# A minibinder against an archaeal RelE/ParE family toxin

Target, a RelE/ParE family toxin from a type II toxin-antitoxin system: MKKLVTIKFDEEAYKGYQELQKAVSKGKKAKKKPTYEQLLASINNALRNIKADYKYGDLIPRKYISKTTIQRYGTDRIFRVELIGYWRLLYTIVGDEAKIIAFILEYMSHDKYNKLFGYKKK

Starting binder, 64 residues: QESPYNYLYYFYENFGFFVDFDDDGVEPPEVDFDDPNVQRMLAEFRQRRERYVERRFGRRRRRQ

Predicted structure:
Amino acid sequence: MKKLVTIKFDEEAYKGYQELQKAVSKGKKAKKKPTYEQLLASINNALRNIKADYKYGDLIPRKYISKTTIQRYGTDRIFRVELIGYWRLLYTIVGDEAKIIAFILEYMSHDKYNKLFGYKKK
Amino acid sequence: QESPYNYLYYFYENFGFFVDFDDDGVEPPEVDFDDPNVQRMLAEFRQRRERYVERRFGRRRRRQ
Repeated sequence: MKKLVTIKFDEEAYKGYQELQKAVSKGKKAKKKPTYEQLLASINNALRNIKADYKYGDLIPRKYISKTTIQRYGTDRIFRVELIGYWRLLYTIVGDEAKIIAFILEYMSHDKYNKLFGYKKK
Repeated sequence: QESPYNYLYYFYENFGFFVDFDDDGVEPPEVDFDDPNVQRMLAEFRQRRERYVERRFGRRRRRQ
């Protein structure tokens, strides 16, 4: 039986999402790849896949979830989705077998992701 | 681990930003982050999240 999945955004994720939407609508150009249009399309594709299957992302092993990360996001169950250009989208899930909230925590560049989750050395 | 649907579900349902993403290409409504009602909701959410984190993770579930 299919679960009802609702997408909600944390404050920082939604601020970034709104700013990205505005940048695309105004035709702004990114100084480097990915373009704003590419990133927005990649995020929207990730959201569609998460809504279709809340386990779409990869669960980050708990041993890589620091105390600081728990304080930042309020959870130790964090899924990761690879976006275009090695960007990452992070989300968590709450709910039961009938209904799920996929709560979008943040999306970030590769460099920021590596700082937060610790696997630096190739 | 069992489903975390009790406290966290109601927590996120009541205090997270809701974006209707049921249709392809539908843009979410713009949120005015300067709106006092939005600011009040965000402040309450942050406060409740901090309390939850402190209770659930702050002492690694030790009783003293």

The site centred on a target strand running from Thr6 to Phe9, which formed backbone hydrogen bonds with a binder loop. The binder's first helix covered target Val94, Ile101 and Phe103, its middle segment lay against the target helices bearing Tyr14 and Leu47, and its second helix reached target Ile70 and Asp76.

All structures were predicted, and each effect came from comparing predicted interfaces, not from measurement. Each mutant of the binder was made from the best design so far.

## The short strand and the second helix

Once F21V was introduced, the predicted interaction strengthened. Binder Phe21 had rested against target Ile7, Asn44, Leu47 and Arg48; valine kept Ile7 and Leu47 and added Lys51. A compact hydrophobic side chain apparently suited this patch better, and the mutation was kept.

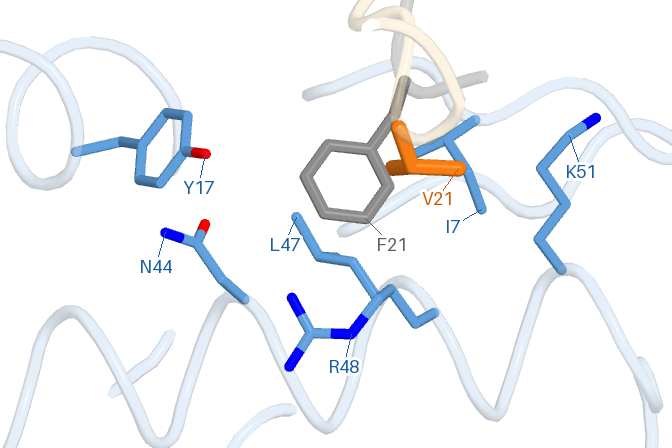
F21V near target Ile7, Leu47, Arg48 and Lys51, with the old side chain gray, the new one orange and target residues blue. Dashes in these pictures mark polar contacts in a single prediction; a bond that most other predictions lack is treated as absent in the text.

F57K was predicted to make a worse binder. Binder Phe57 had lain against target Ile70 and Asp76, whereas lysine found no lasting partner despite the nearby acid. The ring's packing probably mattered more than a complementary charge.

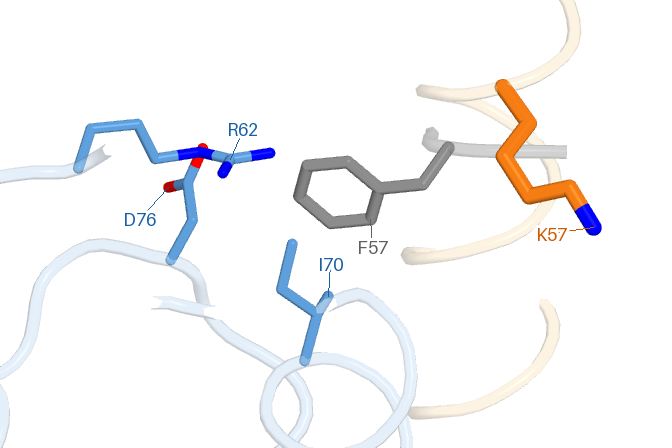
F57K beside target Arg62, Ile70 and Asp76.

## The central loops and their neighbours

What P28A produced was tighter predicted binding, and it was carried forward. Alanine touched target Tyr14 and Tyr17 just as proline had. Freeing the backbone may have let the segment settle, since binder Val21 gained target Arg48 and binder Val26 gained target Asn44, though other contacts lapsed.

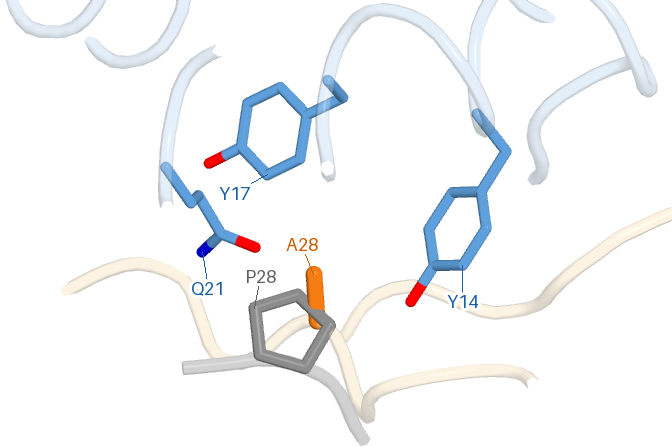
P28A beside target Tyr14, Tyr17 and Gln21.

Far weaker binding was computed for G16M. Binder Gly16 had grazed target Lys8, Phe9 and Phe103, but methionine held no stable contact, suggesting that it lacked room in these surroundings.

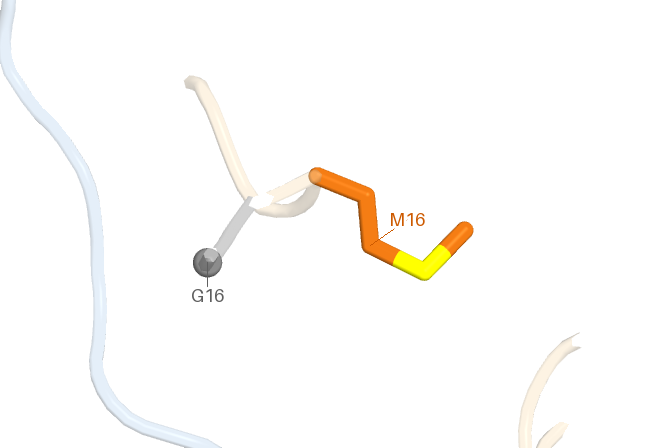
G16M, with the old binder laid onto the new pose and no target residue close enough to draw.

With D22S in place, the predicted interaction persisted about unaltered, and the mutation was not kept. Aspartate and serine both merely brushed target Arg48, so there was probably little to lose.

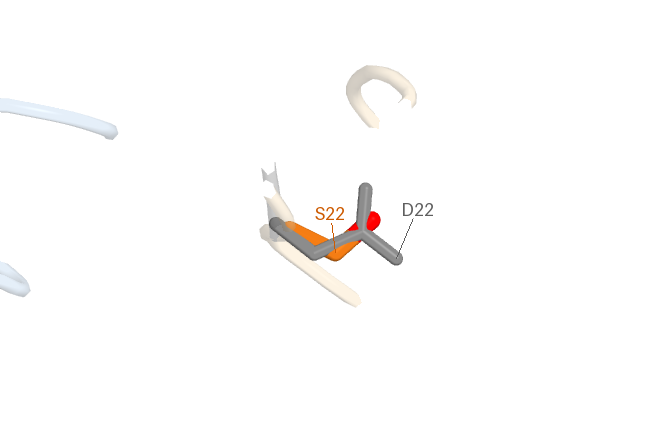
D22S, with no target residue close enough to draw.

F17P+P29K+E30P was modelled as a far worse binder. Binder Pro17 kept target Tyr14 but lost phenylalanine's packing and backbone hydrogen bond with target Phe9. Binder Lys29 preserved the backbone bond to target Tyr14, while replacing Glu30 removed a salt bridge to target Lys22. Either loss could have contributed.

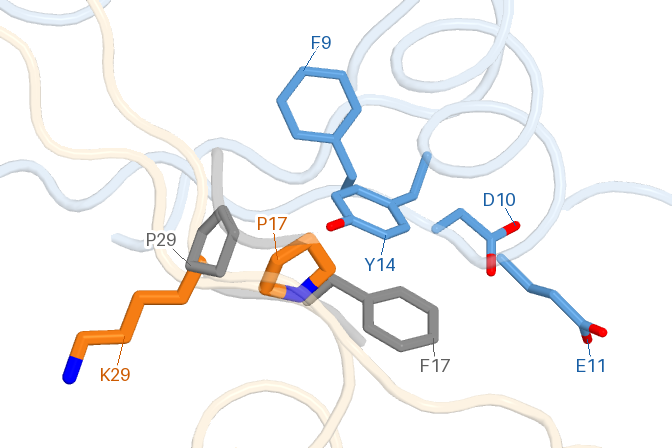
F17P and P29K near target Phe9 and Tyr14.

What F17R+V19K+R46K yielded was far weaker predicted binding, with no reliable placement of the binder. Binder Phe17 and Val19 had covered target Phe9 and Tyr14, and binder Arg46 had paired with target Glu11. Putting charges against that aromatic surface was plausibly costly.

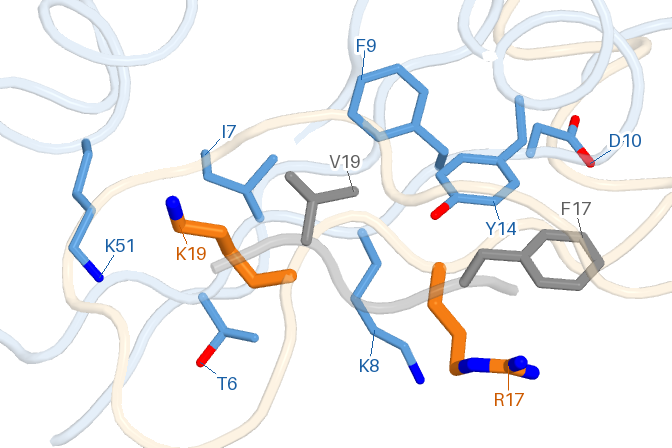
F17R and V19K laid onto the earlier design's pose, near target Ile7, Phe9 and Tyr14.

For F17P+A28P+P29G, the computation gave far weaker binding. All three original residues had engaged target Tyr14, but the mutant's position was too uncertain to assign contacts. Adding and removing prolines may have reshaped the loops.

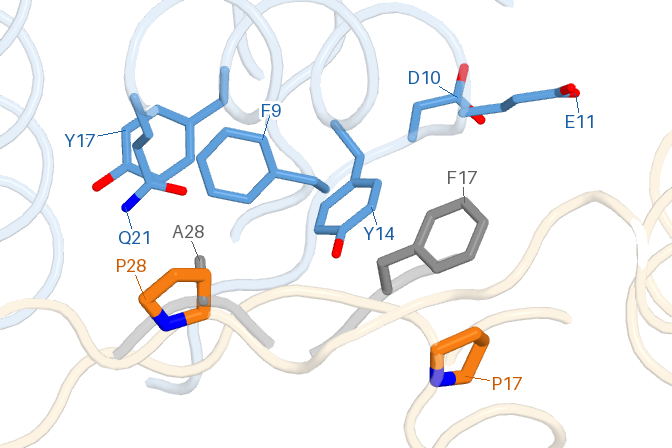
F17P and A28P near target Phe9, Tyr14 and Tyr17.

Once Y9F+F17P+F57Y was introduced, the modelled interaction weakened greatly, leaving no trustworthy arrangement to inspect. Y9F removed the hydroxyl from a residue that had hydrogen-bonded to target Lys99, and F57Y added one near target Asp76. The recurring F17P was a suspect, but this mutant did not isolate it.

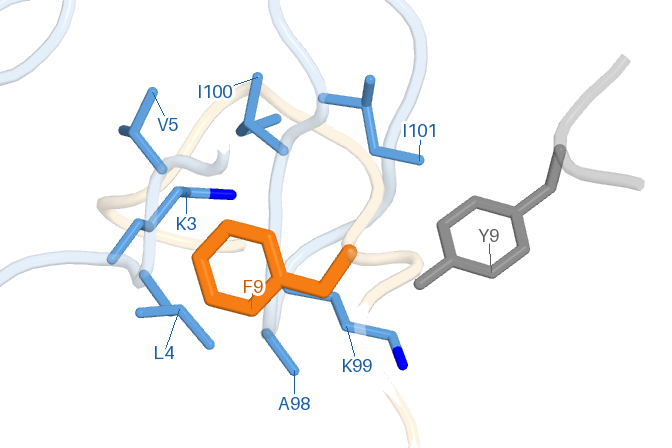
Y9F laid onto the earlier design's pose, near target Lys99 and Ile101.

## The target's Asp76 patch and Phe9 strand

F18Q+F57Y+R61L came out as a better binder in the prediction and became the best design so far. Binder Tyr57 retained the ring's contacts, added target Thr75, and hydrogen-bonded to both the backbone and side chain of target Asp76. Binder Leu61 met target Lys67, Ile70 and Gln71, where arginine had been unengaged. Binder Gln18 kept target Thr6 and added Lys8. Any of these gains could have helped.

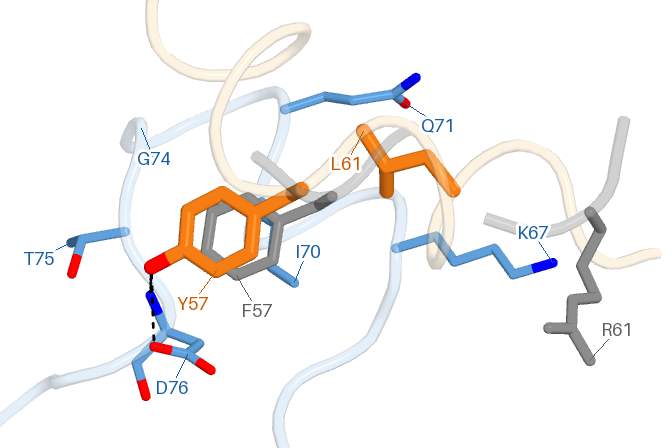
F57Y and R61L against target Lys67, Ile70, Gln71 and Asp76.

What F17P alone produced was far weaker computed binding. Proline kept the backbone bond to target Phe9 and still touched Phe9 and Tyr14, but lost target Glu11; binder Val19 and Ala28 also lost target Tyr14 and Tyr17, respectively. These changes hardly explained so large a drop, though proline's smaller surface and constrained backbone may have loosened the loop's fit.

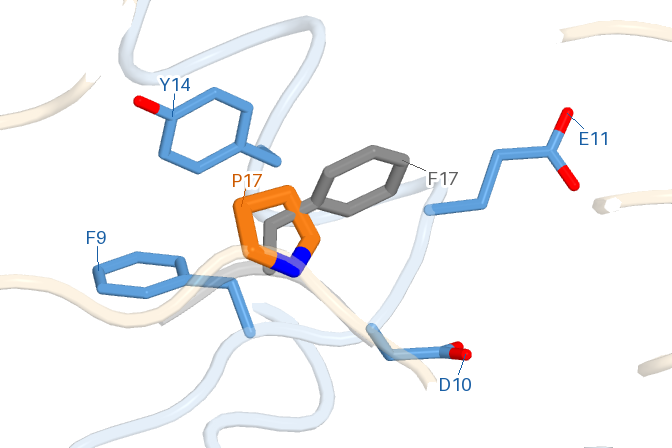
F17P beside target Phe9, Glu11 and Tyr14.

Weaker binding was computed for G16M in this newer background. Glycine's light contacts with target Lys8, Phe9 and Phe103 again vanished, and methionine supplied nothing steady in return.

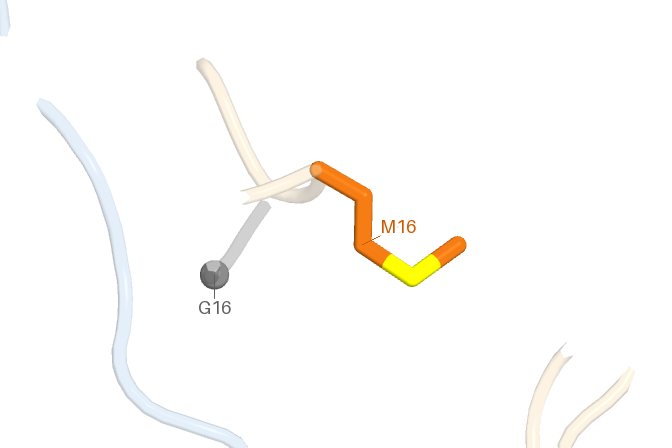
G16M, with the old binder overlaid on the new pose and no target residue within drawing range.

Once R49A was made, the predicted interaction weakened. Binder Arg49 had formed a salt bridge with target Asp10, hydrogen-bonded to the backbone of target Arg72, and leaned on the adjoining Tyr73 and Gly74. Alanine, short and uncharged, did none of this.

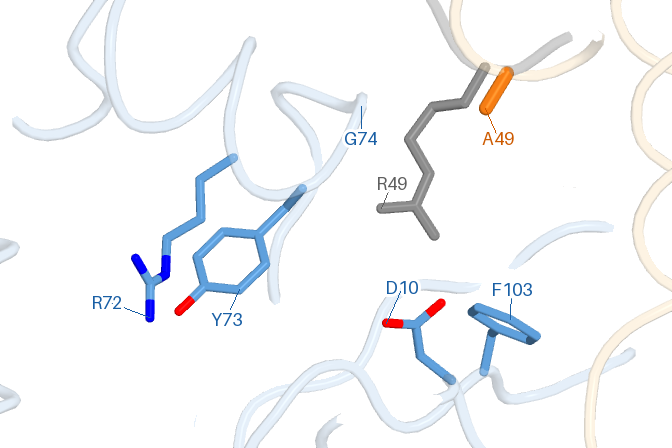
R49A near target Asp10, Arg72, Tyr73 and Gly74.

## Around target Lys8 and Tyr14

Y12I+G16M+P29K was predicted to give a better binder, and all three mutations were kept. Binder Ile12 retained tyrosine's contacts with target Val94, Ile101 and Phe103, but traded its backbone bond to target Lys8 for packing. Binder Met16 now bonded to that lysine through its backbone and touched target Asp10 and Phe103, while binder Lys29 maintained the bond to target Tyr14. Binder Glu13 also gained a salt bridge to target Lys99. The smaller residue at position 12 perhaps made room for methionine, although that pair was never tested alone.

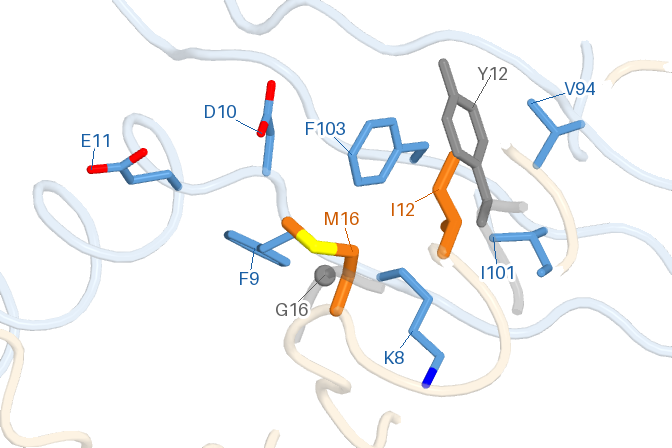
Y12I and G16M among target Lys8, Asp10, Val94, Ile101 and Phe103.

What Q18Y+L61I brought was far weaker modelled binding, without a dependable pose. Binder Gln18 had touched target Thr6 and hydrogen-bonded to Lys8, and binder Leu61 had lain against target Lys67 and Ile70. With the new contacts unknown, the cause remained open.

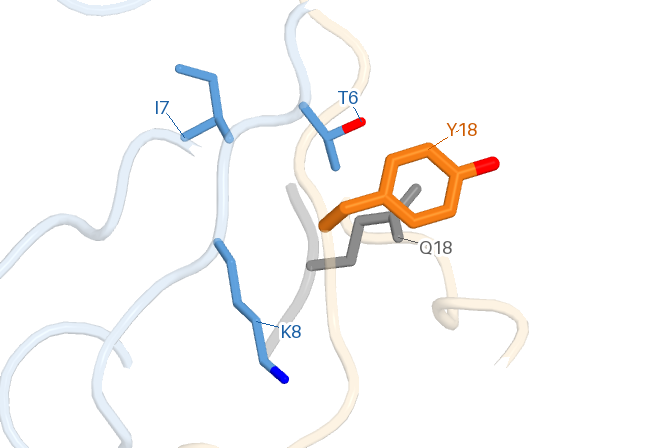
Q18Y beside target Thr6, Ile7 and Lys8.

The computed result for Y9V+F17Y+A28M was far weaker binding. Shortening binder Tyr9 gave up target Gly95 and Ile101. Binder Tyr17 kept its backbone bond to target Phe9 but no longer packed against it, while binder Met28 reached that residue. Binder Gln18 lost target Lys8. Both reduced helix packing and crowding in the loops were plausible causes.

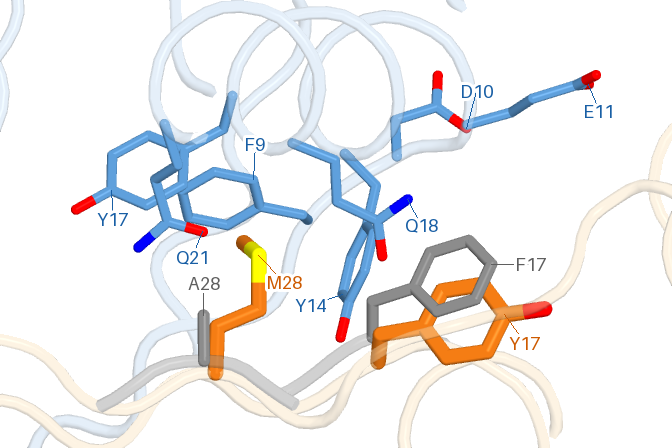
F17Y and A28M near target Phe9, Tyr14 and Tyr17.

With V19Y introduced, the predicted interaction weakened. Tyrosine preserved valine's backbone bond to target Ile7 and its contact with Phe9, and added packing against target Ile7, Tyr17 and Leu47. However, it left target Tyr14, and binder Val26 lost target Asn44. The larger ring apparently touched more but fitted less well.

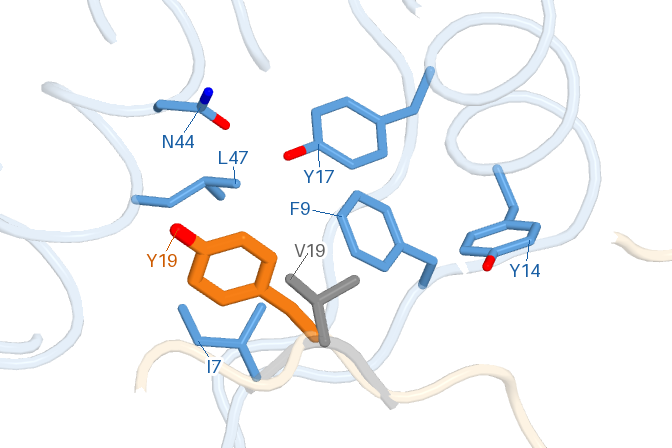
V19Y among target Ile7, Phe9, Tyr14, Tyr17 and Leu47.

## Charged positions on the binder's helices

Y7R+R60Y made a better binder in the prediction and was carried forward. Binder Arg60 had paired with target Asp76 but sat near the like charge of target Arg62. Tyrosine kept target Ile70, packed against Arg62 and Lys67, and made a backbone hydrogen bond to that lysine. Position 7 held no stable target contact before or after, so relieved repulsion and added packing at 60 seemed the likelier explanation, though neither mutation was isolated.

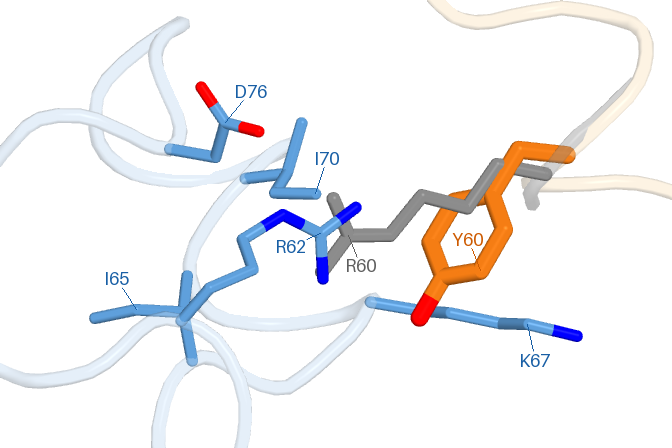
R60Y beside target Arg62, Lys67, Ile70 and Asp76.

What E13P+V26A+R46N produced was far weaker predicted binding and a shifted pose. Binder Glu13 had engaged target Lys8, Lys99 and Ile101, binder Val26 had touched target Asn44, and binder Arg46 had paired with target Glu11. None of the replacements held a contact, and proline may also have distorted the first helix.

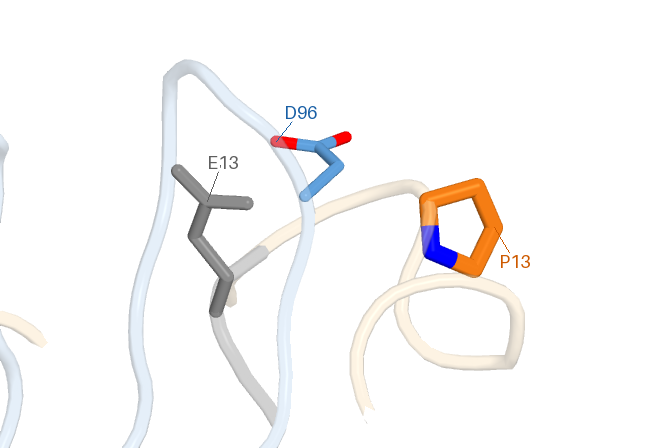
E13P near target Asp96, with the old binder laid onto the new pose.

## The whole interface

The best design overall carried Y7R+Y12I+G16M+F18Q+F21V+P28A+P29K+F57Y+R60Y+R61L. Its interface was modelled with confidence, and it was predicted to bind far better than the starting design.

Final binder: QESPYNRLYYFIENFMFQVDVDDDGVEAKEVDFDDPNVQRMLAEFRQRRERYVERRYGRYLRRQ

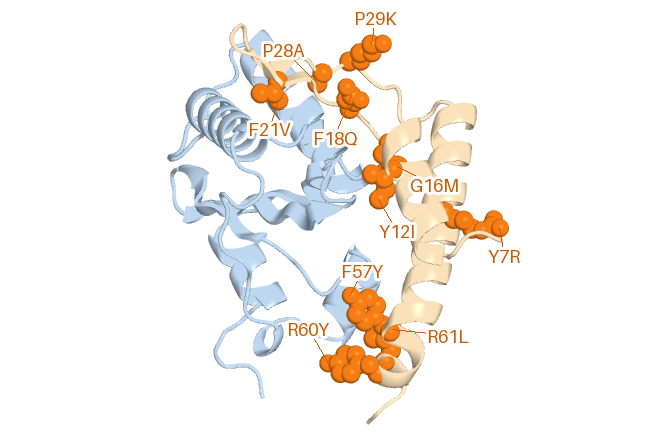
The final complex, with the target pale blue, the binder pale orange and side chains that differ from the start as orange spheres.

The predictions favored a binder loop that paired its backbone with target Ile7 and Phe9, with binder Phe17 and Val19 covering target Phe9 and Tyr14. Small hydrophobic residues suited binder positions 21 and 28. Methionine at 16 was favored only in the company of Ile12 and Lys29. Along the first helix, the best design placed Tyr9 and Ile12 over target Val94 and Ile101, and paired Glu13 with target Lys99.

On the second helix, the predictions favored Arg49 opposite target Asp10, with Arg46 retained opposite target Glu11. Around target Ile70, they preferred aromatic residues at binder positions 57 and 60 alongside Leu61, with binder Tyr57 hydrogen-bonding to target Asp76. In the binder, they disfavored proline at 17, a bulky ring at 19, alanine at 49 and lysine at 57, as well as combinations that put charges on the loop's hydrophobic face or stripped salt bridges from the helices.